The target is the GrdX protein from Zhaonella formicivorans.

Target sequence: MNTRCITNNPLVIKKGLPNIEPVDGNILSVLLAVESEILKGFKLLSHPMSSSIRPDIGPYKTILLSADAGDVDPESMHIIYSSIEYTENLLKNNTGAHWSKESLEDFQFIDLDIIQNFI

Starting nanobody, numbered sequentially along the chain: QVQLQESGGGLVQAGGSLRLSCAASGSKGIIKGMGWYRQAPGKQREFVAISKGDLTGYAGSVKGRFTISRDNAKNTVYLQMNSLEPEDTAVYYCNVFFNSADYWGQGTQVTVSA

Computed backbone of the complex, before any changes:
């Protein structure tokens, strides 16, 4: 596998692939984990905000990173900083929705569908 | 709305050390990340180091020689530059990413003589 897959999505985690790296927590937890890896020199291979579902509505996020570290990539760094700042601002203004089990499963599927050809 | 003031540049012999400082003011919130870039004559501005929260990151060319640190009470970031080489000669710029915008200082010249 030439990618790392950072995710809080149970449906992605259930795939059990060796490149899947689970994160406990919300979307912000995933973004912060990805930020740490970018500062170690891993590059974004997917955009954190590529979903049409806003991060204060959909609770799941799956992000792909390069398998090998290099020099810190400034473009990845700026993208993740913007994504974190955007997400923090939205979550500050929203205490979060209580979603049905069915809705949570729909969010899990949508997130997986966006990235499944790349994992 | 964020103002950045660098200091600590100068002329130093190869193998020497310098410590840069950058103070931020004018923000209406907590500045979580502060960093350093540099620009040598005829080259593009390049990333040097970042301190954000508990995380630090460095360009490969400075890793092991430069150390970034912060004093959050003063909104000040420092860059300790050891084992300086002539290739480190550049204008060093302080940077803050705040409210989806980059803010830059005026720059401080670092010159490393052989």
């Amino acid at each position: 596998m030439n990618t790392r897959c950072i995710t809080n999505n149970p449906l992605v985690i259930k795939k059990g692939l060796p490149n899947i790296e689970p994160v406990d927590g919300n979307i912000l937890s995933v973004l912060l984990a990805v930020e740490s890896e970018i500062l170690k020199g891993f590059k974004l291979l997917s955009h954190p905000m590529s979903s049409s579902i806003r991060p204060d509505i959909g609770p799941y996020k799956t992000i792909l990173l390069s398998a090998d570290a290099g020099d810190v990539d400034p473009e990845s760094m700026h993208i993740i900083y913007s994504s974190i700042e955007y997400t923090e601002n939205l979550l500050k203004n929203n205490t979060g929705a209580h979603w049905s089990k069915e809705s949570l499963e729909d969010f899990q599927f949508i997130d997986l569908d966006i990235i499944q050809n790349f994992i | 709305q964020v103002q950045l003031q660098e200091s600590g540049g100068g002329l130093v012999q190869a193998g020497g050390s310098l410590r840069l400082s950058c103070a931020a003011s004018g923000s209406k919130g907590i500045i979580k990340g502060m960093g350093w870039y540099r620009q040598a004559p005829g080259k593009q501005r390049e990333f040097v180091a970042i301190s954000k929260g508990d995380l630090t990151g460095y360009a490969g060319s400075v890793k092991g020689r430069f150390t970034i640190s912060r004093d959050n009470a003063k909104n000040t970031v420092y860059l300790q530059m050891n084992s300086l080489e002539p290739e480190d000669t550049a204008v060093y710029y302080c940077n803050v990413f705040f409210n989806s915008a980059d803010y830059w200082g005026q720059g401080t010249q670092v010159t490393v003589s052989a």

Nothing was measured in a laboratory: every structure and outcome below was computed.

## Mutant 1

The first mutant was G33→V + K52→R + T56→I. In CDR2, the binder's K52 formed a salt bridge with target E35 and lay against Y81, while T56 grazed L39. G33, in CDR1, had no steady contact.

These substitutions were predicted to hurt binding. No reliable complex emerged, so the contacts could not explain why, and the starting design was kept.

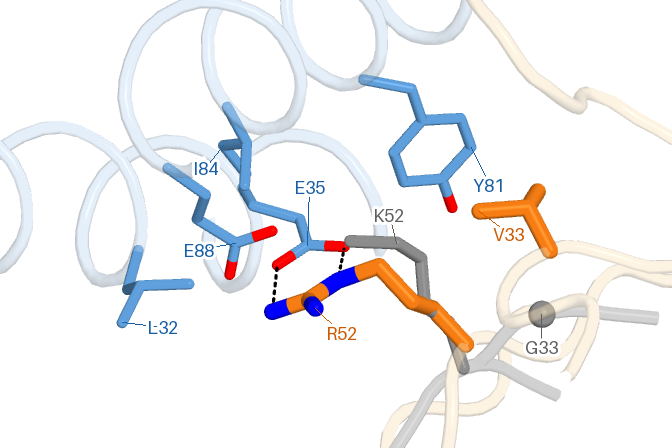
K52→R and G33→V near target E35, Y81 and I84, with old side chains gray, new ones orange and target residues blue. Only one of the repeated predictions is pictured each time, with dashes for its possible hydrogen bonds; the discussion ignores those that don't recur across predictions.

## Mutant 2

K52→Y + S100→G + D102→F replaced the lysine paired with target E35 and two CDR3 residues: S100, hydrogen-bonded to target E85, and D102, hydrogen-bonded to H78.

The modelled complex was less tight than the starting one, with no dependable pose. Giving up a positive charge and two polar side chains together may have cost too much.

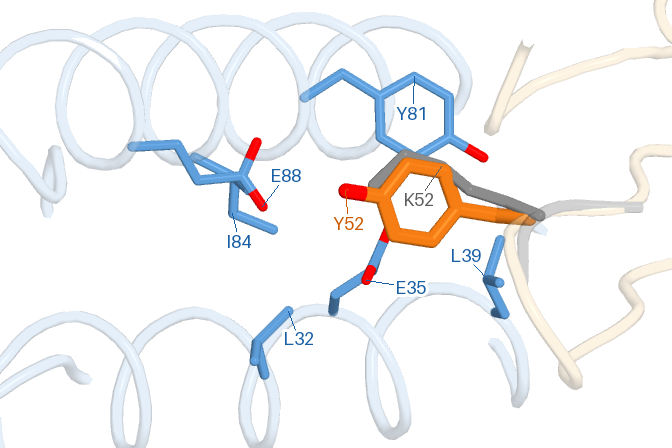
K52→Y near target E35 and Y81, overlaid on the earlier pose.

## Mutant 3

G57→K + F98→K put lysines at the edge of the interface, where CDR2's G57 brushed target L39 and CDR3's F98 brushed E85.

The predicted association deteriorated, and the binder could not be placed with confidence. Such faint contacts explain little, though replacing glycine can restrict a loop's shape.

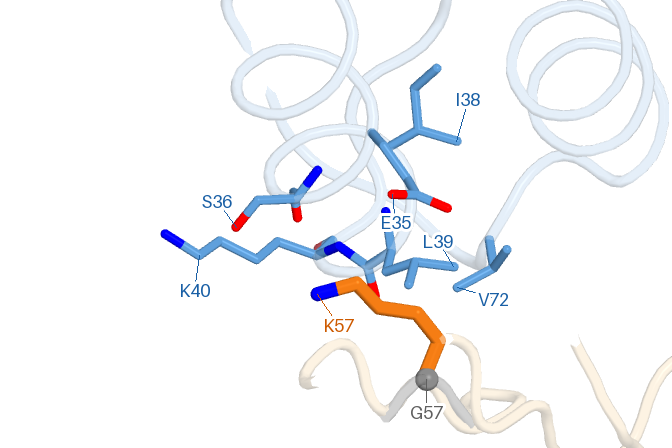
G57→K near target L39 and V72, overlaid on the earlier pose.

## Mutant 4

Next came L55→A + T56→I + F98→L. CDR2's L55 rested against target E35, S36 and L39, whereas T56 and F98 only skimmed L39 and E85, respectively.

The computed interaction lost strength, and its geometry was uncertain. No single substitution could be blamed, and the starting design remained the best so far.

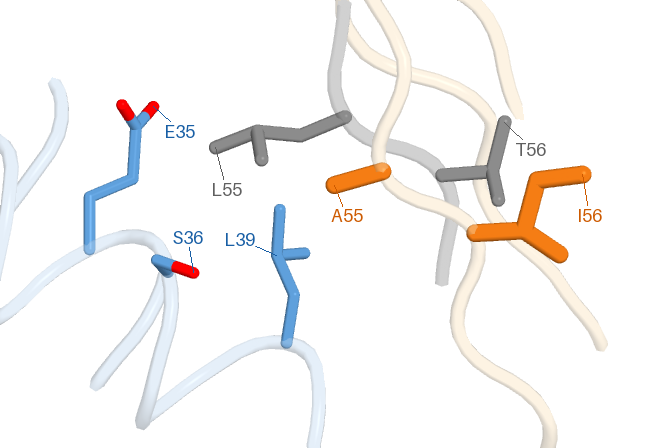
L55→A and T56→I near target E35, S36 and L39.

## Mutant 5

K52→R + Y58→K + A101→V changed the binder's partner for target E35 and Y81, a tyrosine that grazed target V72, and a CDR3 alanine with no steady contact.

The binder was now predicted to bind more readily, and all three substitutions were carried forward. R52 kept the E35 salt bridge and the contact with Y81, K58 remained marginal, and V101 made no lasting contact. The binder's S100 traded a hydrogen bond to target E85 for one to S82. Arginine's broad, flat charged group may suit a site combining an acid and an aromatic ring, but its contribution was not isolated.

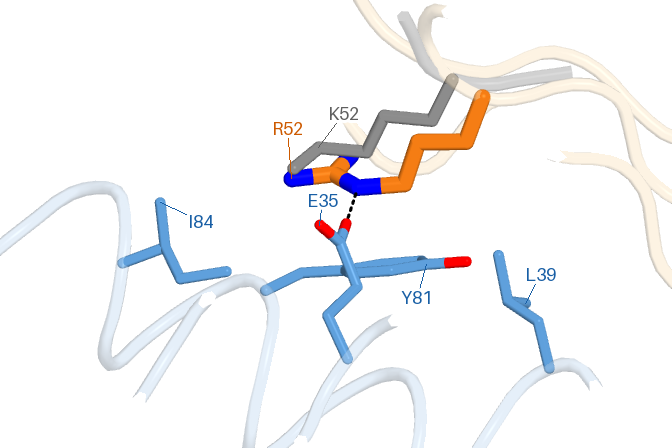
K52→R near target E35, Y81 and I84.

## Mutant 6

R52→I + F97→L + D102→Y altered the arginine bridging to target E35 and two CDR3 residues. F97 sat against target H78 and Y81, and D102 leaned on H78 while hydrogen-bonding to it.

The target was expected to be bound far worse than by mutant 5, and no credible pose was found. Isoleucine cannot form a salt bridge and leucine lacks an aromatic face, so several interactions probably suffered together.

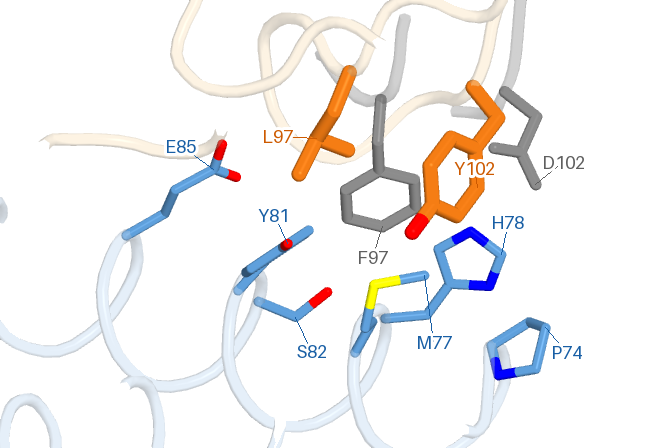
D102→Y and F97→L near target H78, Y81 and S82, overlaid on the earlier pose.

## Mutant 7

In R52→K + T56→D + F97→M, the original residues were the binder's link to target E35, a threonine skimming L39, and the ring lying against H78 and Y81.

Predicted binding fell sharply, leaving no trustworthy complex. Lysine had already paired with E35 in the starting design, so the lost ring or the new acid near hydrophobic L39 may have mattered more. Mutant 5 remained the best design so far.

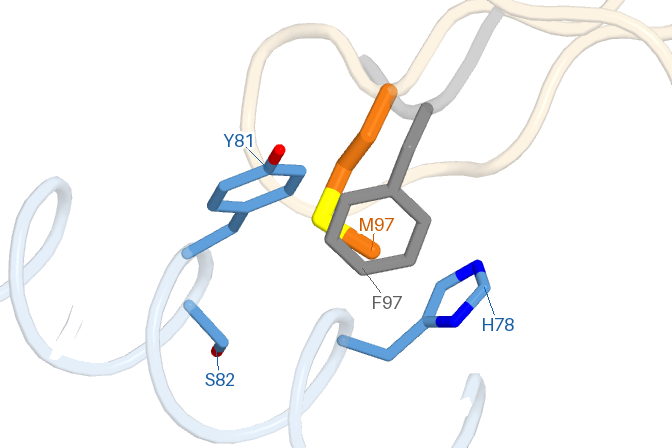
F97→M near target H78, Y81 and S82.

## Mutant 8

T56→I + F98→E changed two peripheral binder positions. T56 grazed target L39, and F98 by now had no steady contact.

The modelled complex was tighter than that of mutant 5, and both substitutions were kept. I56 still only skimmed L39, E98 brushed target E85, and the binder's D102 lay less closely against H78 while keeping its hydrogen bond. These contacts do not explain the gain, particularly as two glutamates would ordinarily repel.

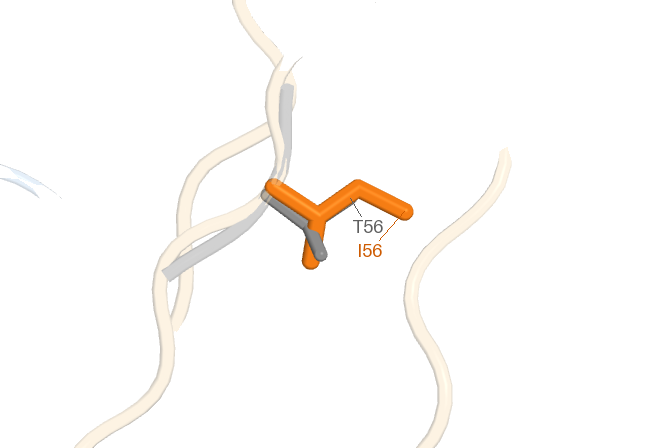
T56→I, with no target residue close enough to be drawn.

## Mutant 9

I50→Y + L55→T + I56→M fell entirely within CDR2. I50 nestled against target M77 and Y81, L55 covered E35, S36 and L39, and I56 lay at the fringe near L39.

The predicted association deteriorated greatly against mutant 8, with no settled pose. Tyrosine may have fitted poorly in the space isoleucine filled, although the other substitutions could also have contributed.

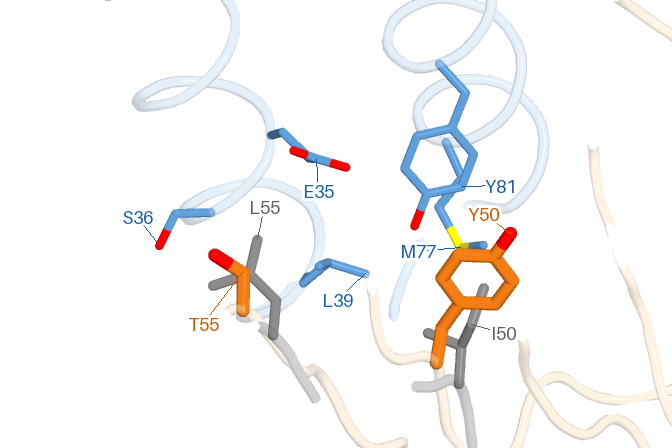
I50→Y and L55→T near target E35, L39, M77 and Y81.

## Mutant 10

I50→L + R52→N + F97→I replaced three binder residues that all met target Y81. They also contacted M77, E35 and H78, respectively.

The computed interaction lost much of its strength, and the pose became unreliable. Asparagine is short and uncharged, and the other substitutions kept hydrophobicity while changing shape, so the fit around Y81 plausibly loosened. Mutant 8 stayed in place.

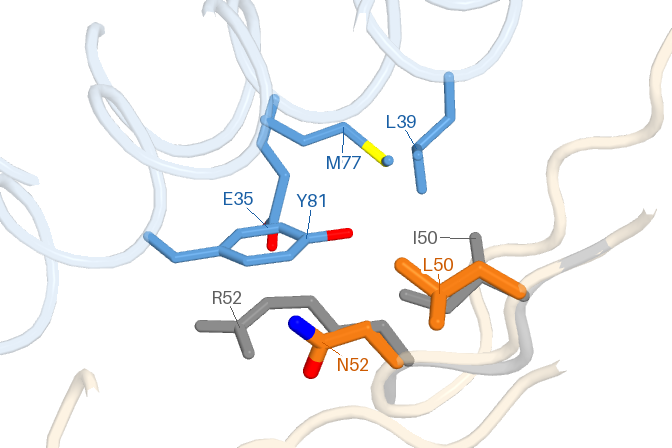
I50→L and R52→N near target E35, M77 and Y81, overlaid on the earlier pose.

## Mutant 11

G33→V + L55→A + K58→Y added a side chain at the binder's non-contacting G33, trimmed the leucine lying on target E35, S36 and L39, and restored tyrosine where K58 brushed L39 and V72.

The binder was predicted to engage the target more readily than mutant 8, and this became the best design so far. V33 settled against target Y81, and R52 gained contact with I84. A55 only grazed E35 and L39, and Y58 grazed V72. Fuller packing around Y81 may have outweighed the lost leucine contacts.

This design contained all the substitutions of mutant 1, as well as L55→A from mutant 4. Their effects evidently depended on the surrounding sequence.

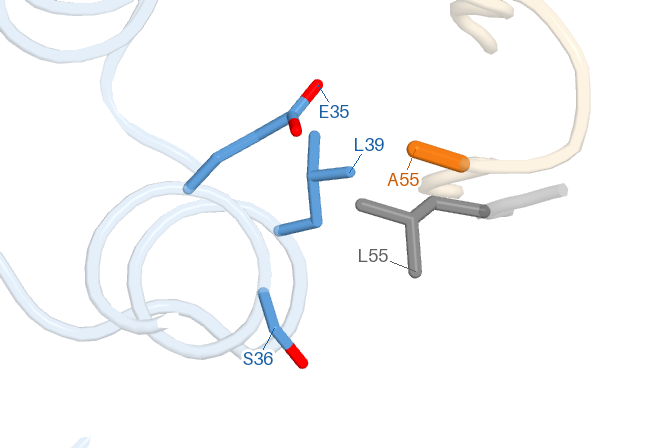
L55→A near target E35, S36 and L39.

## Mutant 12

I50→F + R52→I + Y58→M changed the binder's isoleucine against target M77 and Y81, its arginine spanning E35, Y81 and I84, and its tyrosine near V72.

The target was expected to be bound far worse than by mutant 11, and no convincing complex formed. Losing the salt bridge and reshaping the side chain beside M77 were both plausible causes.

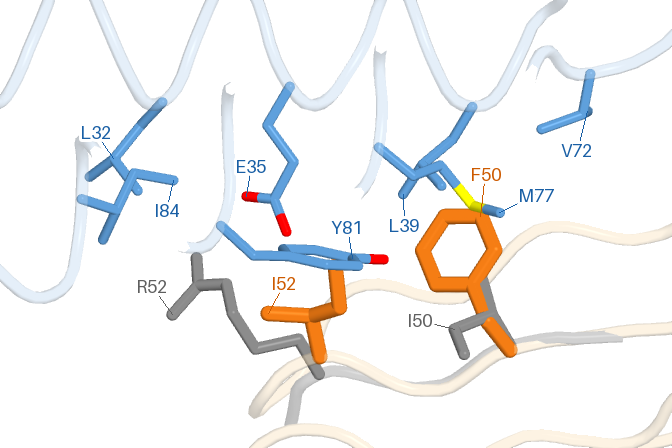
R52→I and I50→F near target E35, M77 and Y81, overlaid on the earlier pose.

## Mutant 13

With A55→M + Y58→E + F97→Y, two light contacts changed, A55 with target E35 and L39 and Y58 with V72, along with the phenylalanine against H78 and Y81.

The combination badly hurt predicted binding and left the pose undetermined. Tyrosine keeps the ring, but its hydroxyl may have been hard to accommodate. Glutamate near hydrophobic V72 could also have been unfavorable.

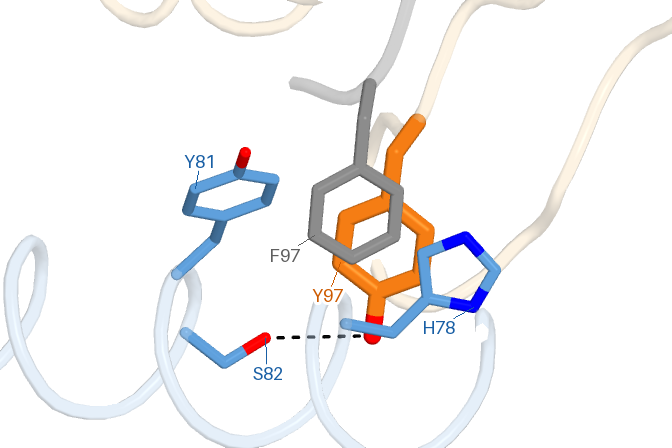
F97→Y near target H78, Y81 and S82.

## Mutant 14

R52→K + A55→I shortened the binder side chain reaching target E35, Y81 and I84 and enlarged the one skimming E35 and L39.

The modelled complex was much less tight than that of mutant 11 and had no dependable geometry. Lysine retains the charge but may not reproduce arginine's packing. Alternatively, isoleucine, which branches close to the backbone, may have disturbed CDR2.

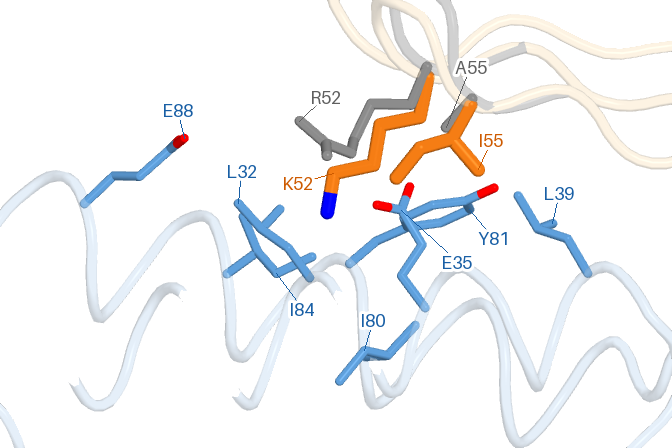
R52→K and A55→I near target E35, L39, Y81 and I84, overlaid on the earlier pose.

## Mutant 15

V33→M + F97→K + D102→S involved the binder's valine against target Y81, its phenylalanine against H78 and Y81, and its aspartate hydrogen-bonded to H78.

The predicted association weakened severely, with no reliable placement. A charged, flexible lysine is probably a poor replacement for a ring in this aromatic patch, though all three substitutions affected interface residues.

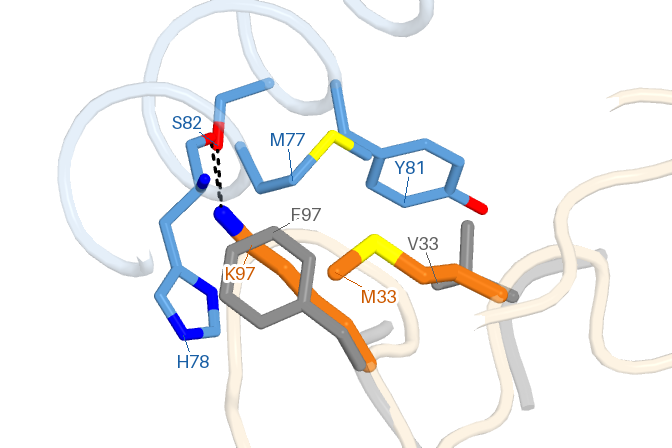
F97→K and V33→M near target M77, H78 and Y81.

## Mutant 16

Y58→F + D102→G removed the hydroxyl from the binder's tyrosine near target V72 and the side chain that hydrogen-bonded to H78.

The computed interaction was far weaker than that of mutant 11, and the pose was uncertain. Position 58 was peripheral and had accepted lysine, making the loss of D102 the likelier cause, although it was not tested alone.

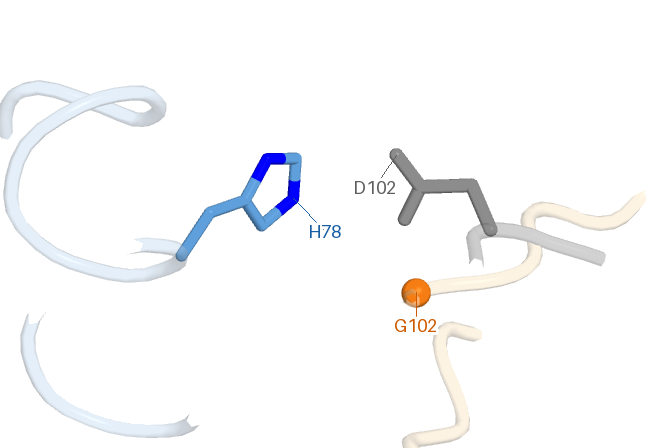
D102→G near target H78.

## What the target wants from a binder

Mutant 11 was the best design overall, with a confidently modelled interface and predicted binding far better than the start. It carried G33→V + K52→R + L55→A + T56→I + F98→E + A101→V.

Final sequence: QVQLQESGGGLVQAGGSLRLSCAASGSKGIIKVMGWYRQAPGKQREFVAISRGDAIGYAGSVKGRFTISRDNAKNTVYLQMNSLEPEDTAVYYCNVFENSVDYWGQGTQVTVSA

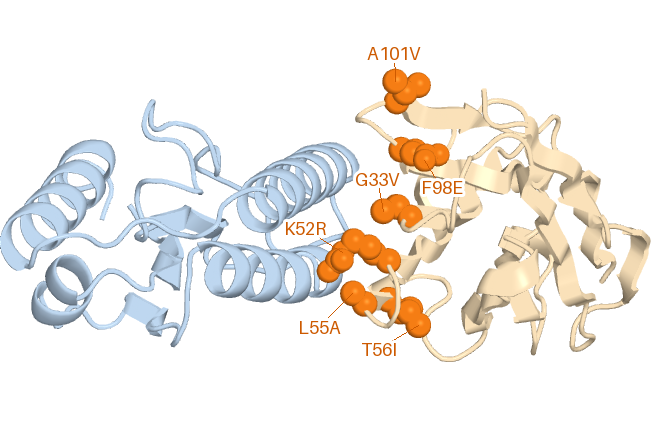
The final complex, with the target pale blue, the binder pale orange and side chains that differ from the start as orange spheres.

The predictions favor a binder that surrounds target Y81, on a largely helical surface, with a small hydrophobic valine at 33, isoleucine at 50, arginine at 52 and phenylalanine at 97. I50 extends this packing to target M77, and F97 to H78. R52 also reaches I84 and supplies a positive charge for E35.

Around that center, the modelled interface uses polar partners: the binder's D102 for target H78, S100 for S82, and K32 for a salt bridge with E88. Framework F47 covers target V72 and M77. K32 and F47 were never varied, so their importance rests on contacts alone. Binder positions 55, 56, 58, 98 and 101 ended with little or no contact and showed no clear side-chain requirement, though changes there were not necessarily harmless.

The predictions argue against removing the positive charge at 52 or replacing I50, F97 or D102, even with similar residues. Every mutant that did so fared worse, but each carried other substitutions too, so these preferences remain inferences.